# A minibinder for the Aliicoccus persicus DUF402 domain-containing protein

Target, the DUF402 domain-containing protein: MRTKFIDKRGWRRVTDSSYKEQLVTLDDERCLVGLIRINKVTNPLTVKIVGEDVCVVAPGYRWLTIMPENKYYSITVMYDEDWKVLQYYIDINYEHTLELDNARRKDLYLDVLVLPSGKKEVVDKKDLKHALKKDKVTKEQFDFAYSIVDEVYQMLDSDFNGFTTFCNDCKEVMNK

Starting design, a 79-residue minibinder: QLSGRRRHYTYADWKRRRRPILERFFRARRRGASRATLRAIFEELVRRVGVPNDDASNNMDEEDVFEVLLTAPDGNLDV

The two are predicted to dock like this:
């Protein structure tokens, strides 16, 4: 497992940024929300998401990470310089630590990539399979990770607008 | 609701913050500290500083990083 910090400490590509974070409660869900405003990069980053090439790191772009206390996934909403959503990046996690200045989660390898259209895919299945083979995760943790993917898919399939509204509410809180 | 804070946590900041903990790790290793003692220092490193968060898939698990530190040249703070 890997510990990932919400503030993305040690990010080589982003050479200048500003960052702020808050503990918030929205819809009875306590979350740690972090906002990175990207000022300078070594070079932009374009990735393939559900068959589309999307630039997700460039000057003026923003990354909003939402870590709910009682869920086993966190959401990074990637925005361009006009606050247009480029992607929702959903990490599958084992543990969330809602500690100001040190907010972090333990990654279970799987991620769900979601385009603004609602098209989605699961990635890094081979990394989780390899981790099981090497005894880095138990069979129970392996099955748990996939059960959380199913939970995320059910949520997105049943109420995508509710999901995007929740993310937007977190953004609005951070921009006050 | 709690207010946030502002800071820039660059790769250079990350390297600076890890240095005292890494120095403590290597000092303990030189003195023949047990694997359990070295793991405790490593877990503090992970908890307080973490591993680099690059955009490329960093496939090195925390256990892999610990194994590297057990065998790294003494005084190599770039591990």
């Amino acid at each position: 497992m890997r510990t990932k910090f919400i503030d993305k400490r040690g990010w080589r590509r982003v050479t200048d940024s500003s960052y702020k974070e808050q503990l918030v409660t929205l819809d009875d869900e306590r979350c740690l929300v972090g906002l990175i405003r990207i000022n300078k990069v070594t070079n932009p980053l374009t990735v393939k998401i559900v068959g589309e090439d999307v630039c997700v790191v460039a000057p003026g772009y923003r990354w909003l990470t939402i870590m709910p206390e009682n869920k086993y996934y966190s959401i990074t909403v990637m925005y361009d310089e006009d606050w247009k959503v480029l992607q929702y990046y959903i990490d599958i996690n084992y543990e969330h630590t809602l500690e100001l200045d040190n907010a972090r989660r333990k990654d279970l390898y799987l991620d769900v990539l979601v385009l603004p259209s609602g098209k989605k895919e699961v990635v890094d299945k081979k990394d989780l399979k390899h981790a099981l083979k090497k005894d880095k995760v138990t069979k129970e943790q392996f099955d748990f990770a996939y059960s959380i993917v199913d939970e995320v898919y059910q949520m997105l399939d049943s109420d995508f607008n509710g999901f995007t509204t929740f993310c937007n509410d977190c953004k609005e809180v951070m921009n006050k | 609701q709690l207010s946030g804070r502002r800071r820039h946590y660059t790769y250079a900041d990350w390297k600076r913050r890890r240095r005292p903990i890494l120095e403590r790790f290597f000092r303990a290793r030189r003195r023949g500290a047990s694997r359990a003692t070295l793991r405790a220092i490593f877990e503090e490193l992970v908890r307080r500083v973490g591993v680099p968060n690059d955009d490329a898939s960093n496939n090195m698990d925390e256990e892999d990083v610990f194994e590297v530190l057990l065998t790294a040249p003494d005084g190599n703070l770039d591990v």

The site ran along the target's N-terminal strands and the basic loop between them, which carried Lys8, Arg9, Arg12 and Arg13, with Asp101, Tyr109 and Lys136 nearby. The binder met it with a short strand, several helices and an aspartate-rich loop. All structures and binding effects here were computed, not measured, and may be mistaken.

## The binder's strand and flanking contacts

The first variant paired Tyr9Asn with Arg47Trp and left predicted affinity about level. In the binder's strand, Asn9 traded packing on the target's Asp7 and Arg9 for a backbone hydrogen bond with its Ser17. Trp47, in the second helix, lost the backbone bond to the target's Asn102 and made only glancing contact. Neither swap was kept.

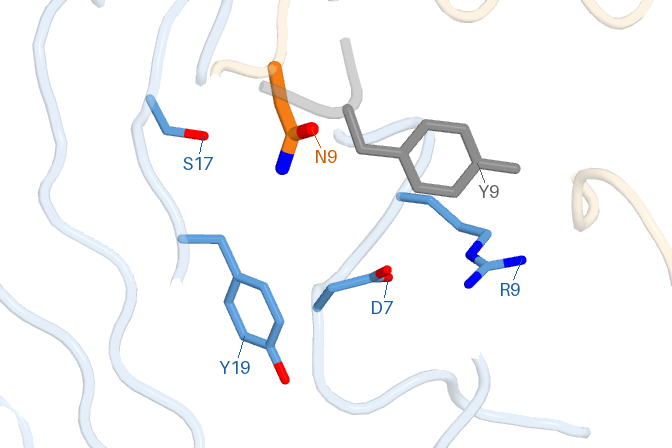
Tyr9Asn near target Asp7, Arg9, Ser17 and Tyr19, with the old side chain gray, the new one orange and the target's residues blue. Here and below, any dashes link polar atoms that lie close in one sampled model; the text follows the consensus of the predictions, so the two can differ.

Gly4Asn with Asn53Asp had little predicted effect, so the starting design stood. Both lay in loops. Asn4 exchanged a backbone bond with the target's Glu21 for contacts with its Gln22. Asp53 turned a hydrogen bond to the target's Lys8 into a salt bridge and added backbone bonds with its Gly10 and Arg12.

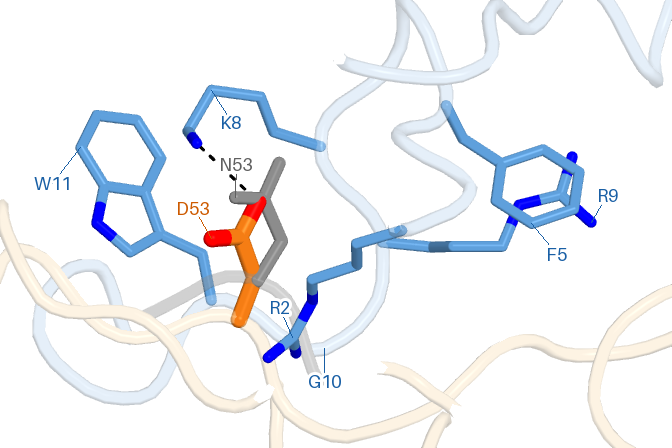
Asn53Asp beside target Lys8, Arg9, Gly10 and Trp11.

With Leu2Phe and Glu62Gln, the modelled interface was again much the same, and both were dropped. Near the binder's N-terminus, Phe2 lost leucine's hold on the target's Leu23. Gln62, in the third helix, kept the hydrogen bonds to the target's Thr3, suggesting that these did not need a charge.

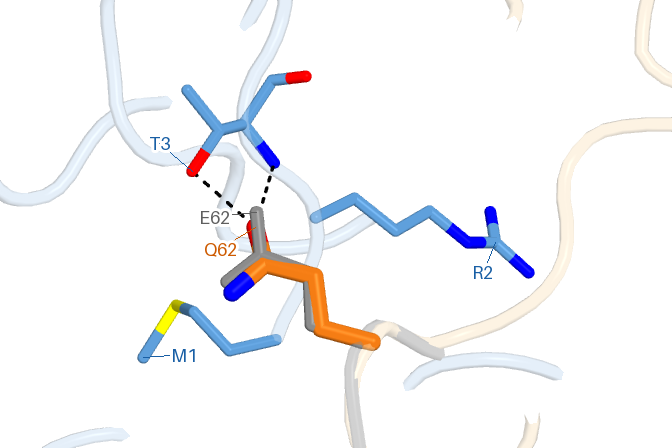
Glu62Gln beside target Met1, Arg2 and Thr3.

Arg6Tyr with Asn53Asp was predicted to improve binding, and this became the working design. Just before the binder's strand, Arg6 had only grazed the target, whereas Tyr6 packed against its Ser18, Tyr19, Lys20 and Arg37. A neutral ring plausibly suited those basic neighbors better than another positive charge. Asp53 again paired with the target's Lys8. Its earlier neutral showing pointed toward Tyr6, though neither swap was tried alone.

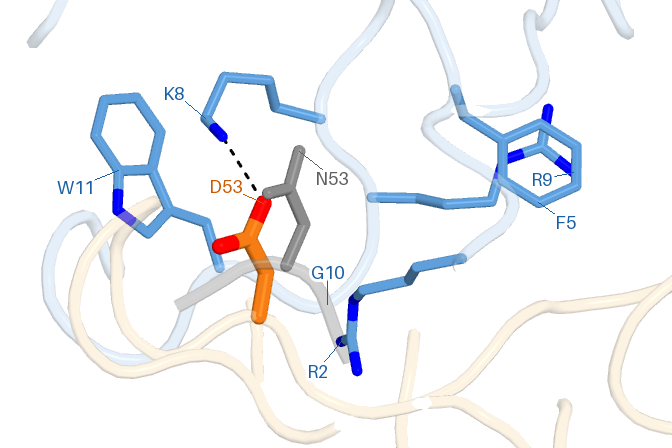
Asn53Asp with target Lys8, Arg9, Gly10 and Trp11.

## The acidic loop and neighboring helices

Predicted affinity fell with Asp54Lys and Asp64Glu, which were discarded. Glu64, in the third helix, preserved the salt bridge to the target's Lys136. The likelier cause was in the binder's acidic loop, where Lys54 replaced a salt bridge to the target's Arg12 with a close approach of like charges.

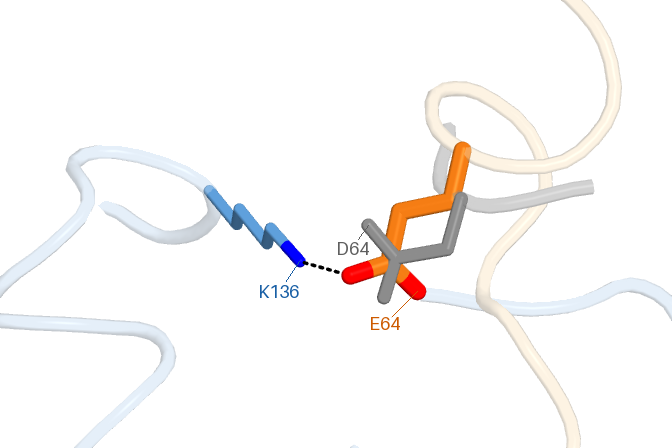
Asp64Glu beside target Lys136.

Val51Ala and Glu62Asp made no appreciable predicted difference and were not adopted. Loop position 51 scarcely reached the target with either side chain. The shorter Asp62 reproduced glutamate's contacts with the target's Met1, Arg2 and Thr3.

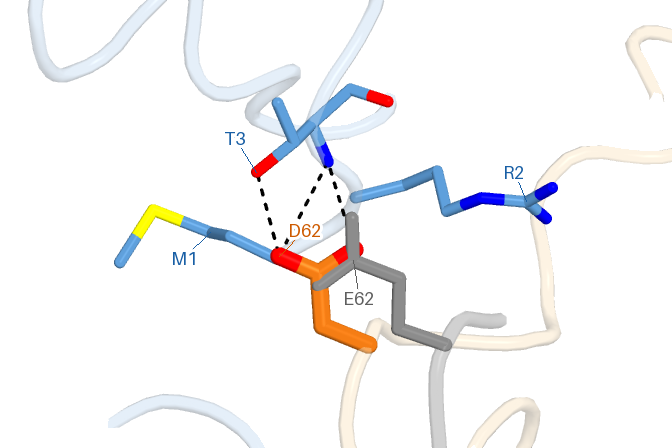
Glu62Asp next to target Met1, Arg2 and Thr3.

For Thr10His with Val46Met, the predicted effect was negative, and the working design stayed. His10, in the strand, gained a hydrogen bond to the target's Asp16, but the binder's His8 lost its own, so the histidines may have competed. In the second helix, Met46 gave up valine's packing on the target's Thr3 and only brushed its Phe5.

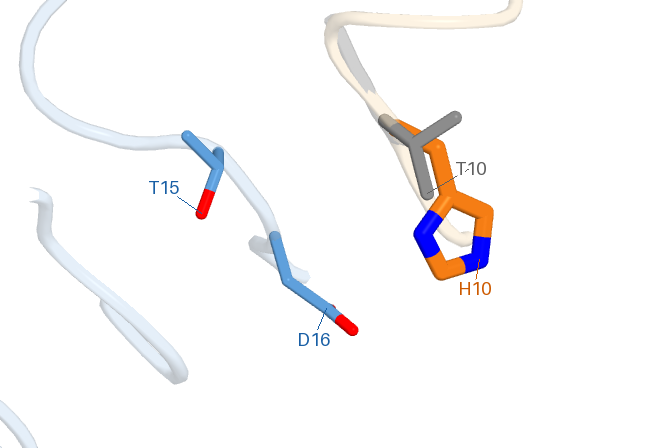
Thr10His near target Thr15 and Asp16.

The modelled interface deteriorated with Asp53Glu and Asp64Val, so neither went forward. Glu53 kept the salt bridge and backbone bonds to the target's basic loop but no longer packed on its Trp11. Val64 could not pair with the target's Lys136, and that lost salt bridge was a plausible cost.

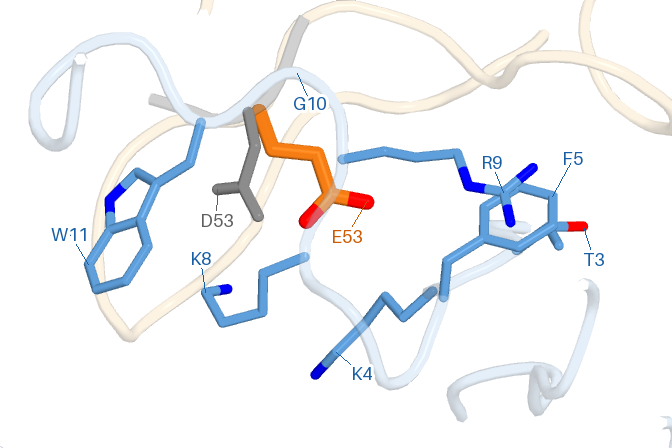
Asp53Glu near target Phe5, Lys8, Gly10 and Trp11.

Combining Arg5His with Asp53Asn made predicted affinity fall sharply, and the variant was set aside. Loop position 5 was marginal to the interface before and after. Asn53 reduced the salt bridge with the target's Lys8 to a hydrogen bond, while the binder's Tyr9 lost its bonds to the backbone of the target's Gly10 and Trp11. This suggested that the charge at 53 mattered in the working design, although His5 may have shared the blame.

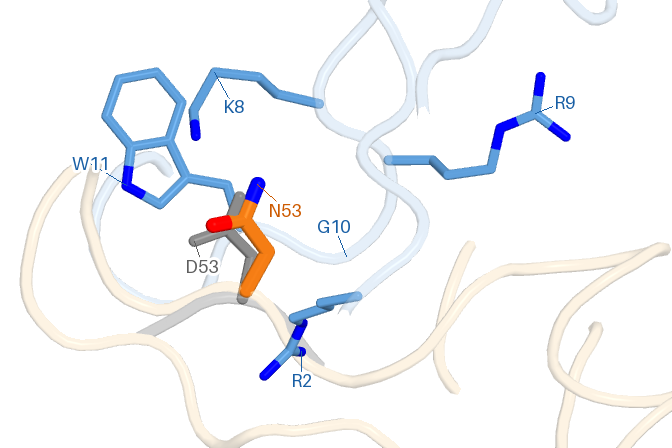
Asp53Asn beside target Lys8, Gly10 and Trp11.

Asp54Glu with Glu62Asp was roughly neutral for predicted binding and was not retained. Glu54 kept the salt bridge to the target's Arg12, and Asp62 added one to its Arg2. Set against the earlier lysine, this implied that charge mattered more than length at 54.

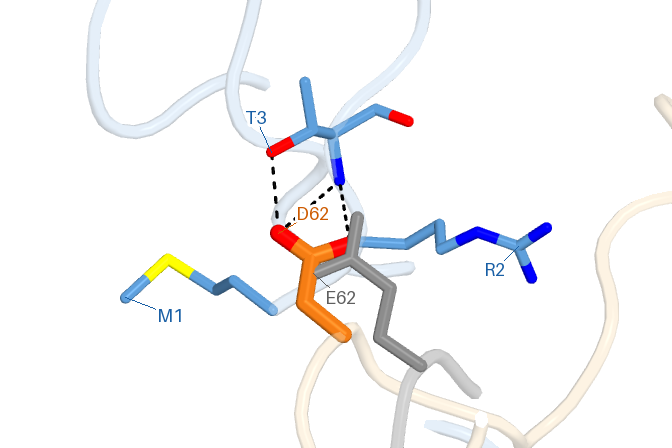
Glu62Asp near target Met1, Arg2 and Thr3.

Asp61Asn and Glu62Arg together were predicted to impair binding severely and were rejected. Just before the third helix, Asn61 kept a hydrogen bond to the target's Tyr109 but lost the salt bridge to its Lys136. Arg62 forfeited the hydrogen bonds to the target's Met1 and Thr3. A long cation probably fitted poorly beside the target's Arg2, though the two losses could not be separated.

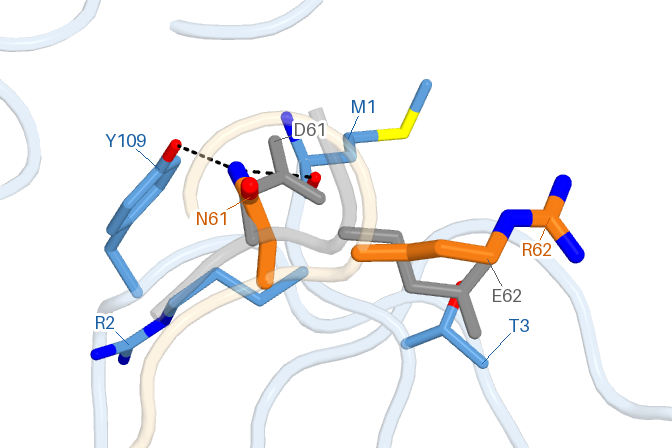
Asp61Asn and Glu62Arg near target Met1, Arg2, Thr3 and Tyr109, with the old binder laid onto the new pose.

## The binder's N-terminal segment and the approach to its third helix

Tyr9His with Glu62Asp left the modelled interface about as good as before, and the working design was unchanged. His9 lost tyrosine's bonds to the target's loop backbone, but packed on its Asp7 and Tyr19 and kept the backbone pairing with its Ser17. Asp62 held the same contacts as glutamate.

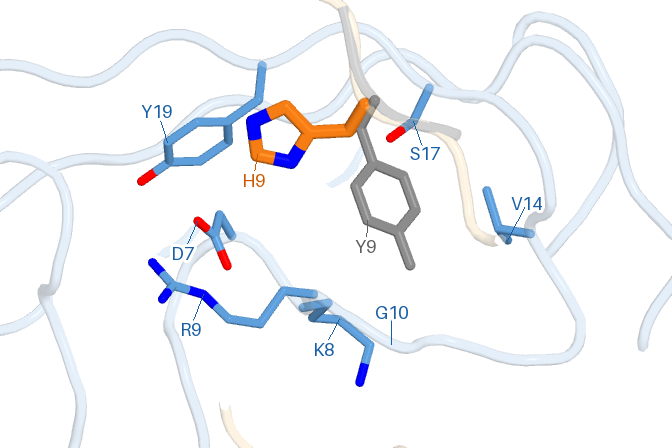
Tyr9His among target Asp7, Arg9, Ser17 and Tyr19.

Predicted affinity rose with Leu2Phe and Glu62Asp, and both entered the working design. Leu2 had no stable contact by then, and Phe2 only skimmed the target's Glu21, Gln22 and Leu100. Asp62 made glutamate's contacts. Elsewhere, the binder's Tyr11 and Val46 gained packing on the target's Thr15 and Phe5, respectively, while other contacts lapsed. Each swap had appeared in neutral variants, and their own contacts did not explain the gain.

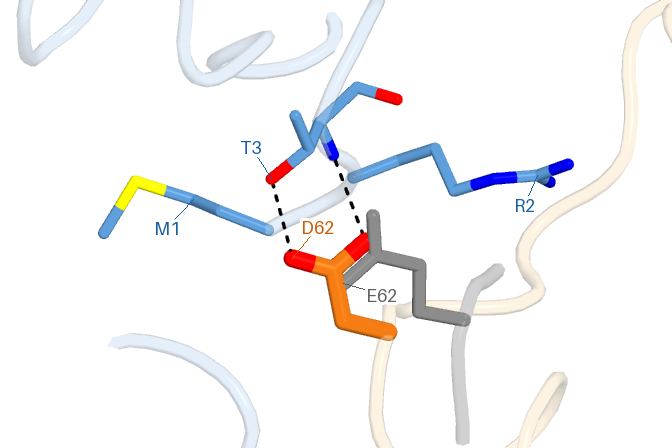
Glu62Asp with target Met1, Arg2 and Thr3.

His8Tyr plus Val51Leu had a negative predicted effect and was not carried forward. Leu51 reached the target's Arg2, which valine had hardly touched. In the strand, Tyr8 packed on the target's Ser18 but lost histidine's hydrogen bond and packing with its Asp16, perhaps because the longer ring put its polar group out of position.

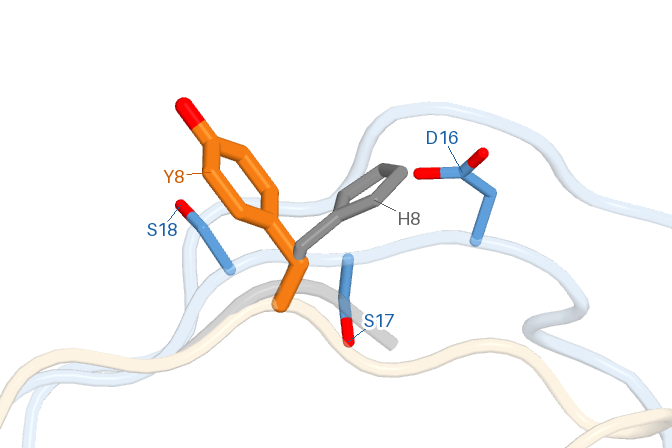
His8Tyr near target Asp16, Ser17 and Ser18.

The modelled interface deteriorated markedly under Tyr9Glu and Asp61Glu, and both were left behind. Glu61 added hydrogen bonds to the target's Met1 and Tyr109. Glu9, however, lost the bonds to the target's Trp11 and Ser17 backbone. Asparagine and histidine at 9 had both paired with Ser17, so disrupted strand pairing seemed the likelier cause.

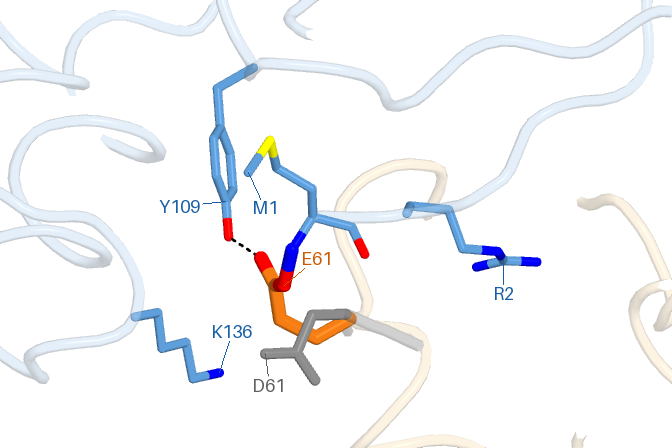
Asp61Glu near target Met1, Arg2, Tyr109 and Lys136.

Val51Leu with Asn59Asp barely shifted predicted affinity and did not replace the working design. Leu51 again packed on the target's Arg2. In the same loop, Asp59 lost asparagine's hydrogen bond to the target's Asp127, as expected for two acids. Leucine's presence in this neutral variant made His8Tyr the more probable source of the earlier decline.

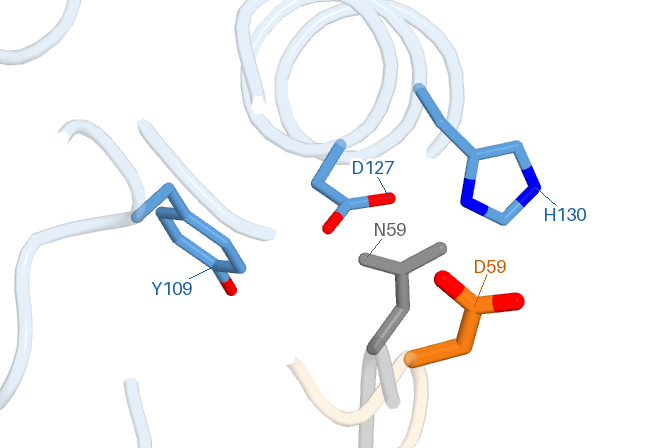
Asn59Asp near target Tyr109, Asp127 and His130.

## The whole interface

The best design carried Leu2Phe, Arg6Tyr, Asn53Asp and Glu62Asp. Its interface was modelled with confidence, and its predicted binding was far better than that of the start.

Final design: QFSGRYRHYTYADWKRRRRPILERFFRARRRGASRATLRAIFEELVRRVGVPDDDASNNMDDEDVFEVLLTAPDGNLDV

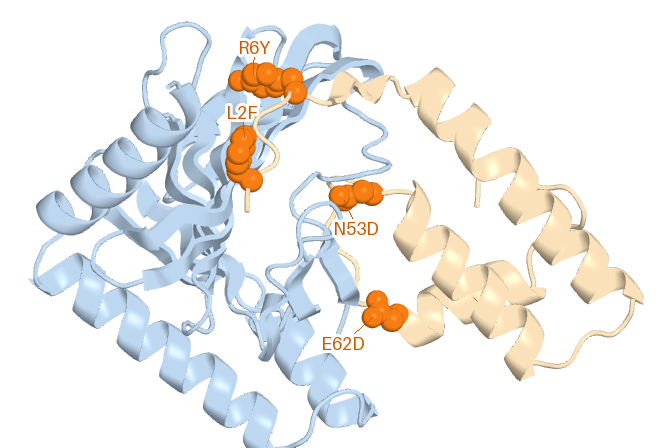
The final complex, with the target pale blue, the binder pale orange and the side chains that differ from the start as orange spheres.

Although every variant changed two positions, the predictions consistently favored acidic side chains opposite the target's basic residues. Binder Asp53 faced the target's Lys8, Asp or Glu at 54 its Arg12, and Asp or Glu at 64 its Lys136. Binder Asp55, never varied, paired with the target's Arg13. At binder position 62, Asp, Glu and Gln all bonded to the target's Thr3, with Asp in the best design.

Along the target's strand, the predictions favored binder Tyr6 against Lys20 and Arg37, His8 against Asp16, and a residue at 9 that maintained backbone pairing with Ser17, such as Tyr or His. Binder Phe2 was retained without a clear structural reason, and position 51 appeared tolerant.

The swaps to avoid, on these predictions, were those that put a positive charge at binder position 54 or 62, removed the acid from 53, 61 or 64, placed glutamate at 9, or cost His8 its bond to the target's Asp16.